The target is a bacterial GCN5-related N-acetyltransferase.

Target sequence: MSIEYSTTRPVSGPQLADVFRRSGIRRPVDDLARMERMAHAADLMVTAWDGERLVGVARSLTDFCFCCYLSDLAVDRAYQRQGIGKRLVEMTREALSDEVMLLLLAAPTAMSYYPHIGFDKADNAWRIPRKR

Starting nanobody, numbered sequentially along the chain: EVQLQESGGGLVQAGGSLRLSCAASGSSKDILRMGWYRQAPGKQREVVAVIKANGSITYVDSVKGRFTISRDNAKNTVYLQMNSLKPEDTAVYYCNVTVAGSPGGGEWGKGTLVTVSS

Here is the predicted structure of the unmutated complex.
């Protein structure tokens, strides 16, 4: 299997929706206008490709000099458990300087995963949930 | 270390056009964002246009419809096509790029002067 990674290859809203749908991540995949806005607004997109097929994505918002929020980490179910998710996170960290904090909110089923790849647990997070 | 070389500035009459280029060399790492900024005499440096690796583009309102930013990823070069130039566009124009992993929010070129005479 030859998975190629990129920090610069463009991703359309439909491609983002497709990999989100195939990954099982809970995102508004049927709202293509919103998916297009999400793809366009991202500051850092690290992607994994099997030929022309987008099979993984780490989508982040960042100023590149202080903070980065890794909003979506999604890997196609058929490609999971092959290290793609780990590689996407590693490449996200590598694209950021050591001046930048990388922050995410883990799905409940992934709470044990992130410490193993170097994340500290943050006990001081507060959020206002999205209404939709 | 990335090195930035701007070119294309000069003197032009109002209504005219110029095309600025900024070539980035000396980096093996990806360039994630490229942009043009300008500084008029006595003013603060302001953003003109930014293009991200995903192709998304933002312009300051005063140049929308007149200026077009583009990039050539094979050459690591960003361009600014400046049409319908006005005297208020007179400024030193700076290239800024964000290189993967680099501190400080990006690298700056030395600038190229654009003078628009009325």
């Amino acid at each position: 299997m030859s998975i190629e990674y990129s920090t610069t290859r463009p991703v359309s809203g439909p491609q983002l929706a497709d990999v989100f749908r195939r990954s099982g991540i809970r995102r508004p995949v049927d709202d293509l206008a919103r998916m297009e806005r999400m793809a366009h607004a991202a500051d850092l997109m690290v992607t994994a490709w099997d030929g022309e097929r987008l099979v993984g994505v780490a989508r982040s918002l960042t100023d590149f000099c202080f903070c980065c929020y890794l909003s979506d980490l999604a890997v196609d179910r058929a490609y999971q458990r092959q290290g793609i998710g780990k590689r996407l996170v590693e490449m996200t960290r590598e694209a950021l300087s050591d001046e930048v904090m990388l922050l995410l909110l883990a799905a409940p089923t992934a709470m044990s995963y992130y410490p193993h790849i170097g994340f500290d647990k943050a006990d001081n997070a507060w959020r206002i949930p999205r209404k939709r | 270390e990335v090195q930035l070389q701007e070119s294309g500035g000069g003197l032009v009459q109002a209504g005219g056009s110029l095309r600025l280029s900024c070539a980035a060399s000396g980096s093996s790492k990806d360039i994630l964002r490229m942009g043009w900024y300008r500084q008029a005499p006595g003013k603060q440096r302001e953003v003109v246009a930014v293009i991200k690796a995903n192709g998304s583009i933002t312009y300051v309102d005063s140049v929308k419809g007149r200026f077009t930013i583009s990039r050539d990823n094979a050459k690591n070069t960003v361009y600014l096509q400046m049409n319908s130039l006005k005297p208020e566009d007179t400024a030193v124009y700076y290239c800024n790029v964000t290189v993967a992993g680099s501190p400080g929010g990006g690298e700056w070129g030395k600038g190229t002067l654009v003078t628009v005479s009325s």

All structures and changes in binding described here are computed predictions, not measurements.

Q: What does G104N, in the nanobody's CDR3, do?

A: It gives a predicted loss against the parent, meaning the best design so far. The backbone of G104 hydrogen-bonds to E99 in a target loop, but with asparagine the complex cannot be placed reliably. Glycine allows backbone shapes that other residues find costly, and CDR3 may need that freedom here.

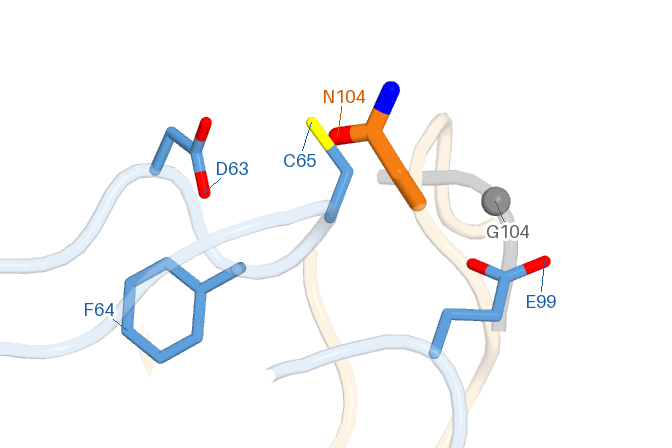
G104N near target D63, F64, C65 and E99, with the old side chain in gray, the new one in orange and target residues in blue. The close-ups each come from a single predicted structure, whose polar contacts are dashed; the description keeps to bonds found in a majority of the models.

Q: How does G101L, also in CDR3, fare?

A: The predicted loss is large. G101 makes a backbone-to-backbone hydrogen bond with A95 in a target helix, and the leucine variant has no dependable pose. Such a bond brings two main chains close together, which may make a side chain awkward to accommodate.

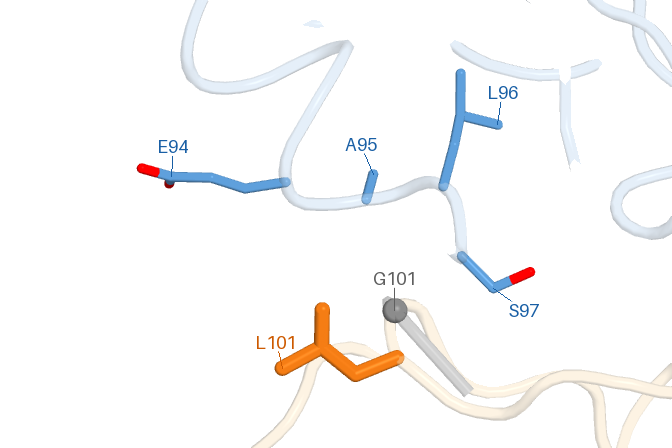
G101L laid onto the parent's pose, beside target E94, A95, L96 and S97.

Q: What happens with D30L in CDR1?

A: A large loss is predicted. D30 hydrogen-bonds to target T7 and rests against T8, both in a loop. Leucine is similar in size, but its side chain cannot hydrogen-bond. The variant's placement is uncertain, so the value of a polar partner for T7 is an inference.

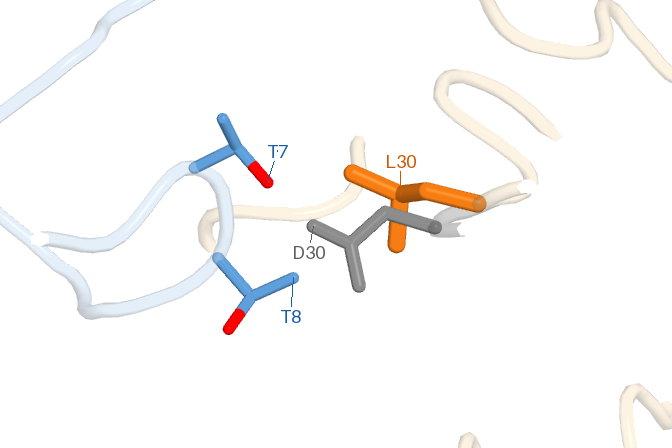
D30L beside target T7 and T8.

Q: What comes of T98I in CDR3?

A: It brings a predicted gain and becomes the parent. Both threonine and isoleucine lie against F64 in a target loop. Isoleucine keeps threonine's branch at the beta carbon while replacing the hydroxyl with a larger hydrocarbon group, which probably suits the aromatic ring better.

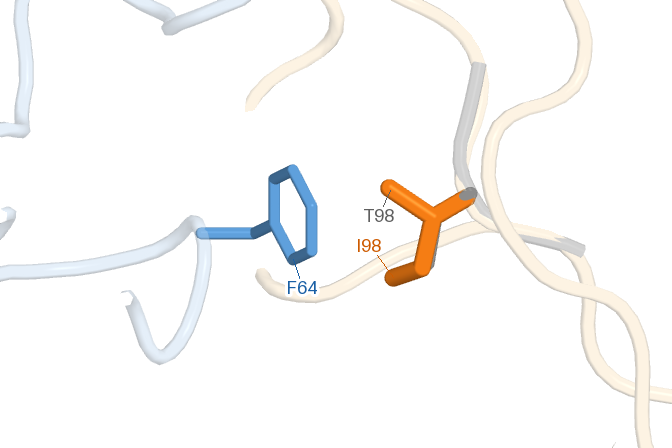
T98I beside target F64.

Q: How does N54Q in CDR2 compare?

A: This is a predicted gain, and the parent now carries T98I/N54Q. N54 hydrogen-bonds to the backbone of target A39 and H40, in a helix. Q54 instead bonds to the backbone of target T7 and M45 and nestles against T8, P10 and M45. One extra methylene seems to let the amide reach a snugger site between a loop and a strand.

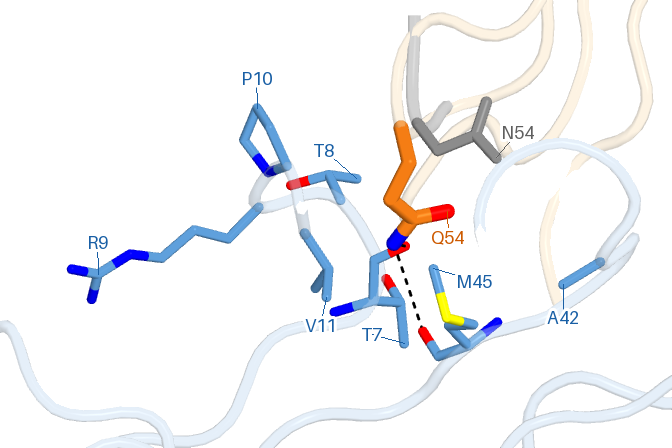
N54Q among target T7, T8, R9, P10, V11, A42 and M45.

Q: What does L32W do in CDR1?

A: It causes a large predicted loss. L32 sits against a hydrophobic patch formed by target L44, on a strand, and F64. With tryptophan, no trustworthy pose emerges. The rigid double ring is hydrophobic too, but may be too bulky for a space that leucine fits.

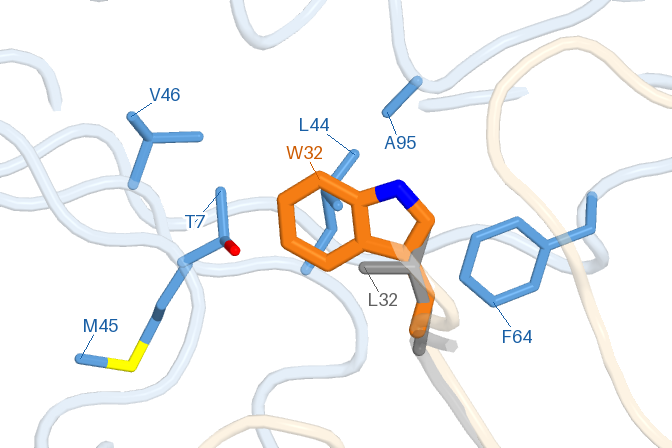
L32W with target T7, L44, M45, V46, F64 and A95.

Q: What is the effect of S56G in CDR2?

A: Predicted binding is about unchanged, and the parent stays. S56 lies against target H40 and hydrogen-bonds to its backbone, whereas glycine only grazes it. Elsewhere, binder K52 picks up contact with target A42, and binder A100 loses contact with target A95. Either serine contributes little or the changes offset each other.

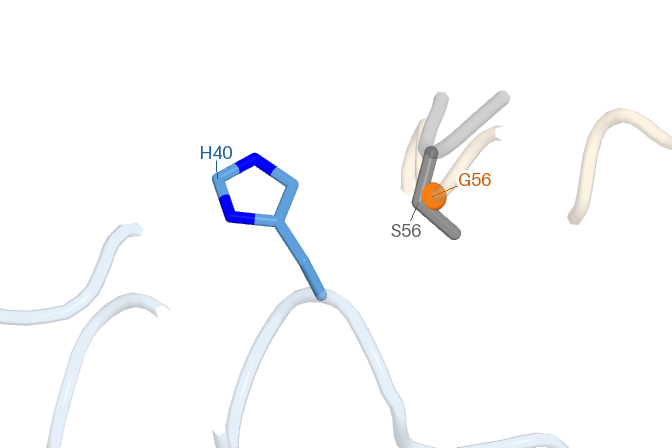
S56G beside target H40.

Q: How does I98L in CDR3 turn out?

A: The result is a predicted loss. Leucine touches target F64 just as isoleucine does, but binder A100 comes away from target A95. That contact also disappears with S56G at no evident cost, so it is a weak explanation. Since the two residues are isomers, the position of the branch may matter, for fit against the ring or for the shape of CDR3.

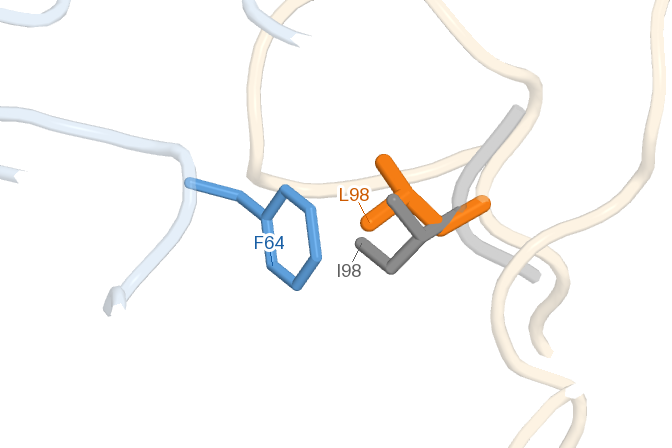
I98L beside target F64.

Q: What follows from G104E in CDR3?

A: A large predicted loss follows. The backbone hydrogen bond to target E99 survives, so the contacts do not account for it. Repulsion between two glutamates is plausible, but neutral asparagine also loses here, so charge could at most add to the cost of replacing glycine.

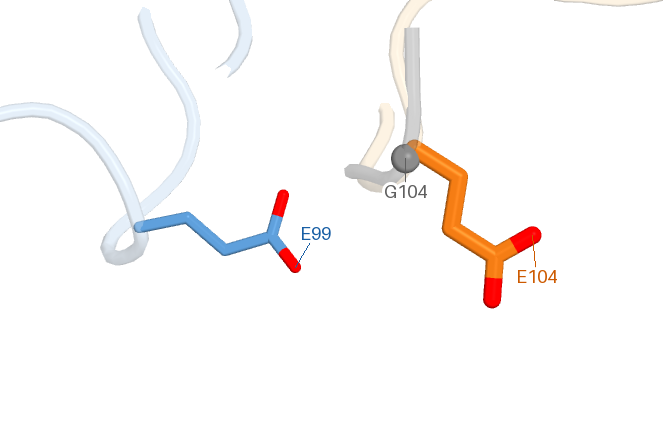
G104E beside target E99.

Q: And G104K?

A: Lysine gives a predicted loss. It could in principle pair with target E99, yet it forms no lasting contact with the target, and glycine's backbone hydrogen bond is gone. An opposite charge nearby does not guarantee a salt bridge, because the side chain must also be held in the right place.

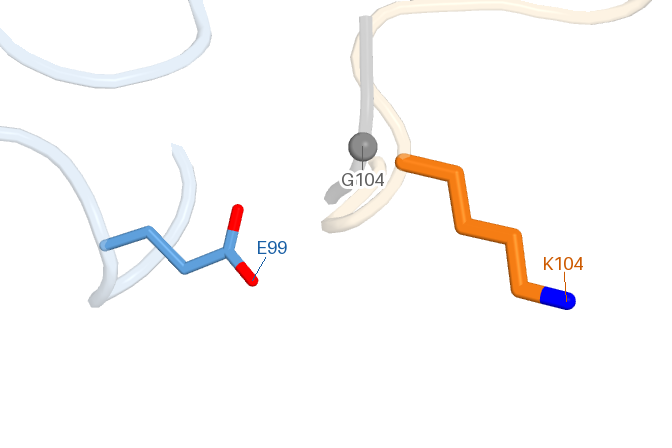
G104K beside target E99.

Q: What does G101Y do in CDR3?

A: The edit leads to a predicted loss. Tyrosine keeps the backbone hydrogen bond with target A95 and adds contact with E94, so the contacts alone do not explain the outcome. Taken with G101L, it suggests that glycine's small size or flexibility is worth more here than added surface.

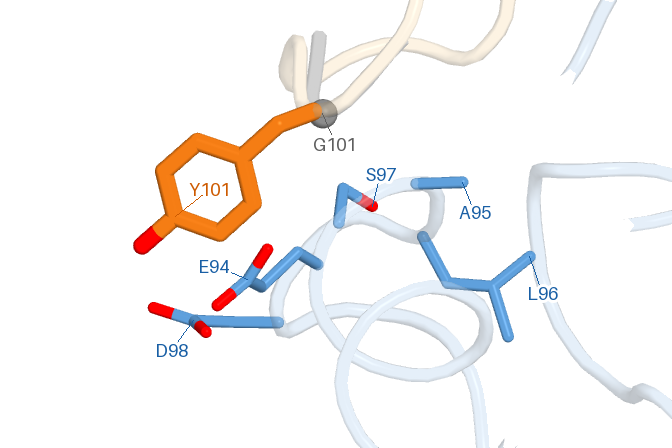
G101Y with target E94, A95, L96, S97 and D98.

Q: How does K52I in CDR2 fare?

A: A loss is predicted. K52 forms a salt bridge with D43 on a target strand and hydrogen-bonds to the backbone of target A41 and A42. Isoleucine merely brushes A42 and D43, and binder A100 also leaves target A95. The likely cost is the missing amino group, which serves both an acidic side chain and backbone carbonyls.

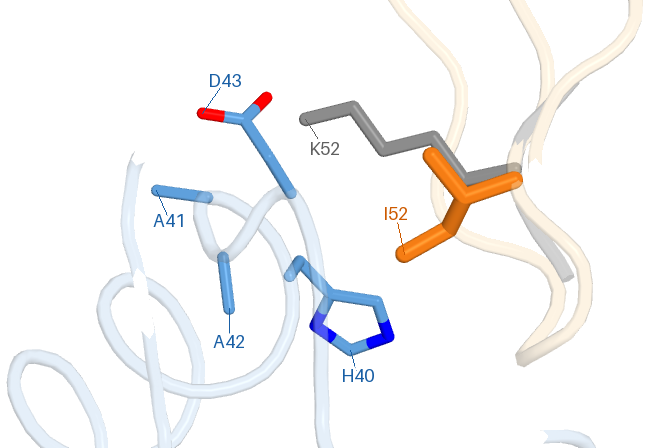
K52I with target H40, A41, A42 and D43.

Q: What happens with S56Q in CDR2?

A: A predicted gain makes T98I/N54Q/S56Q the parent. Glutamine still lies against target H40, but its hydrogen bond goes to the backbone of A39, where serine's went to that of H40. Binder K52 now bonds to the H40 backbone, and the backbone of binder I57 also bonds to H40. The longer polar side chain appears to settle more of CDR2 against this helix.

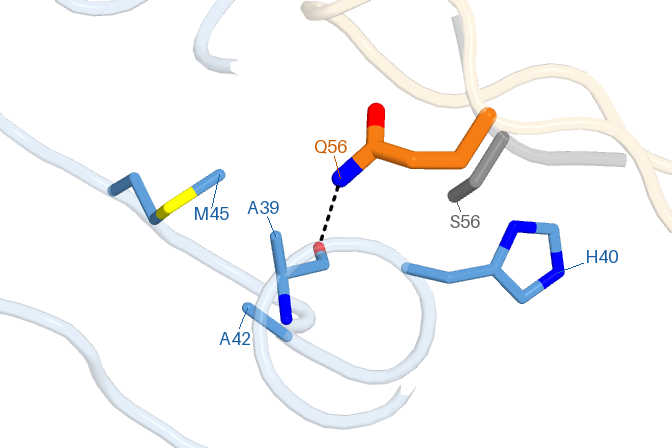
S56Q with target A39, H40, A42 and M45.

Q: What comes of G104L in CDR3?

A: It produces a predicted loss. Leucine hardly reaches target E99, and the backbone hydrogen bond is lost. Amide, acidic, basic and hydrophobic replacements have all fallen short of glycine, which points to a need for its backbone freedom or lack of bulk.

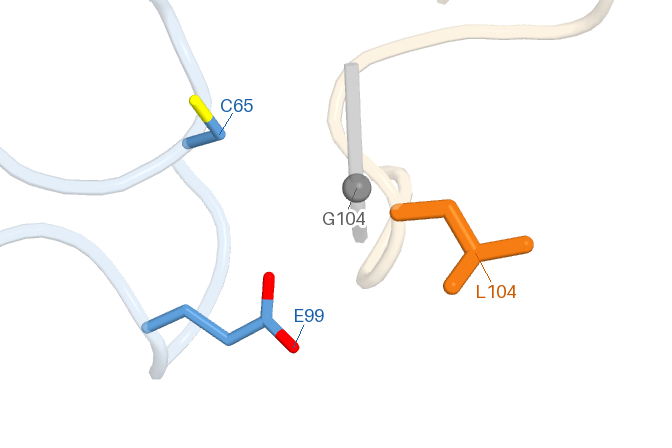
G104L with target C65 and E99.

Q: How does Q56L in CDR2 compare?

A: The predicted loss is large. Leucine keeps the contact with target H40 but cannot make glutamine's hydrogen bond to the A39 backbone. The bonds from binder K52 and I57 to H40 vanish as well. Covering the histidine is apparently not enough, and the amide seems to support the neighboring bonds.

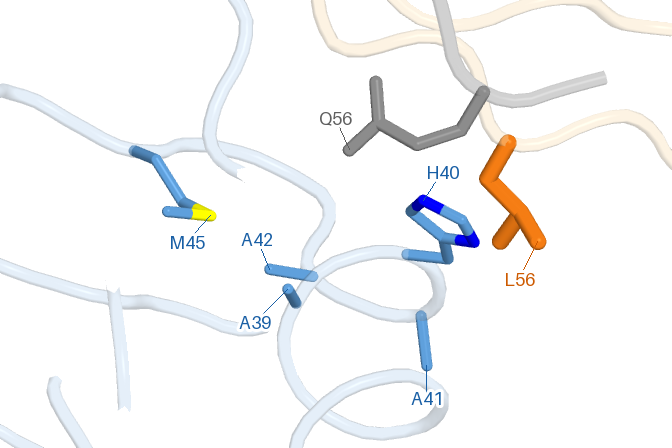
Q56L with target A39, H40, A41, A42 and M45.

Q: What does L32I do in CDR1?

A: It yields a predicted loss. Isoleucine touches the same target residues as leucine, L44 and F64, so the contacts offer no explanation. Together with L32W, this suggests a site that is sensitive to shape. The preference is the reverse of that at binder position 98, although both positions meet target F64.

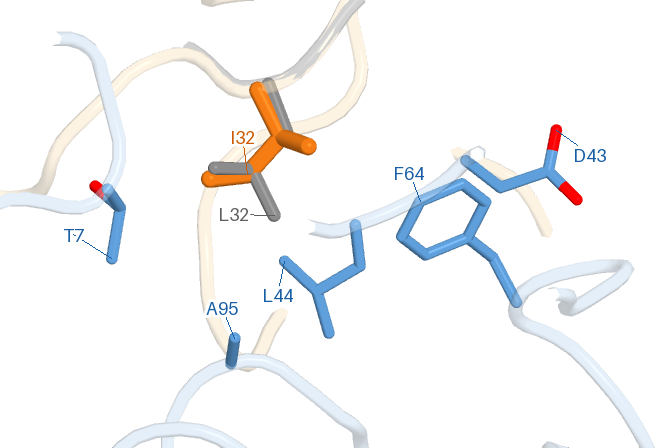
L32I with target T7, D43, L44, F64 and A95.

Q: What is the effect of Q54N in CDR2?

A: Restoring asparagine brings a large predicted loss. Position 54 gives up its bonds to the backbone of target T7 and M45 and its contacts with T8, P10 and M45, returning to the backbone of A39 and H40. Binder Q56 loses its bond to A39, and binder I57 its bond to H40. N54 may compete for the same part of the helix, so the benefit of Q56 could depend on Q54.

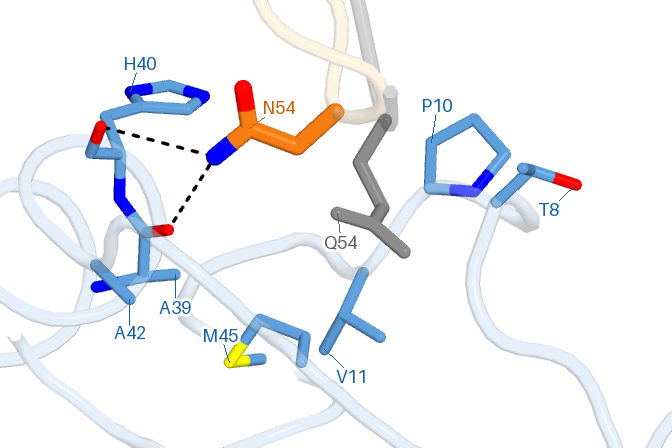
Q54N with target T8, P10, V11, A39, H40, A42 and M45.

The best design overall carries N54Q/S56Q/T98I. It shows a large predicted gain over the starting nanobody, and its modelled interface is moderately confident.

Final sequence: EVQLQESGGGLVQAGGSLRLSCAASGSSKDILRMGWYRQAPGKQREVVAVIKAQGQITYVDSVKGRFTISRDNAKNTVYLQMNSLKPEDTAVYYCNVIVAGSPGGGEWGKGTLVTVSS

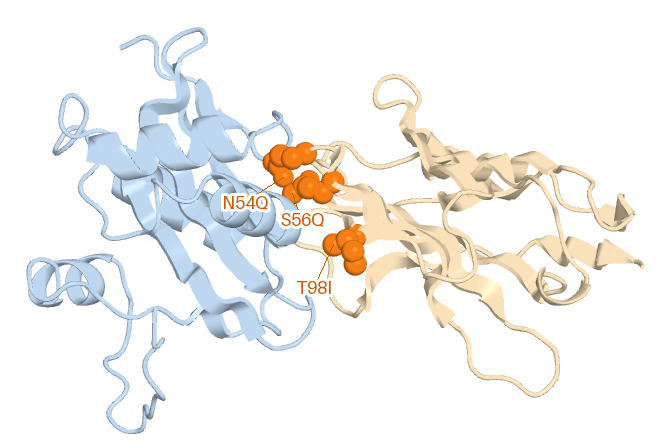
The whole final complex, with the target in pale blue, the binder in pale orange and the side chains that differ from the start as orange spheres.

The predictions favor a polar CDR2 with side chains long enough to reach the target's backbone. Binder K52 pairs with target D43 and bonds along H40 to A42, Q54 links target T7 and M45, and Q56 bonds to target A39 while lying against H40. In CDR1, they favor keeping D30 as a hydrogen-bonding partner for target T7.

Around target L44 and F64, the predictions favor aliphatic side chains of a particular shape: leucine at binder position 32 and isoleucine at 98. At binder positions 101 and 104 they favor glycine, whose backbone bonds to target A95 and E99, respectively.

The rounds argue against hydrophobic replacements at binder positions 30, 52 and 56, a shorter amide at 54, a bulky ring at 32, exchanging leucine and isoleucine at 32 or 98, and adding side chains at 101 or 104.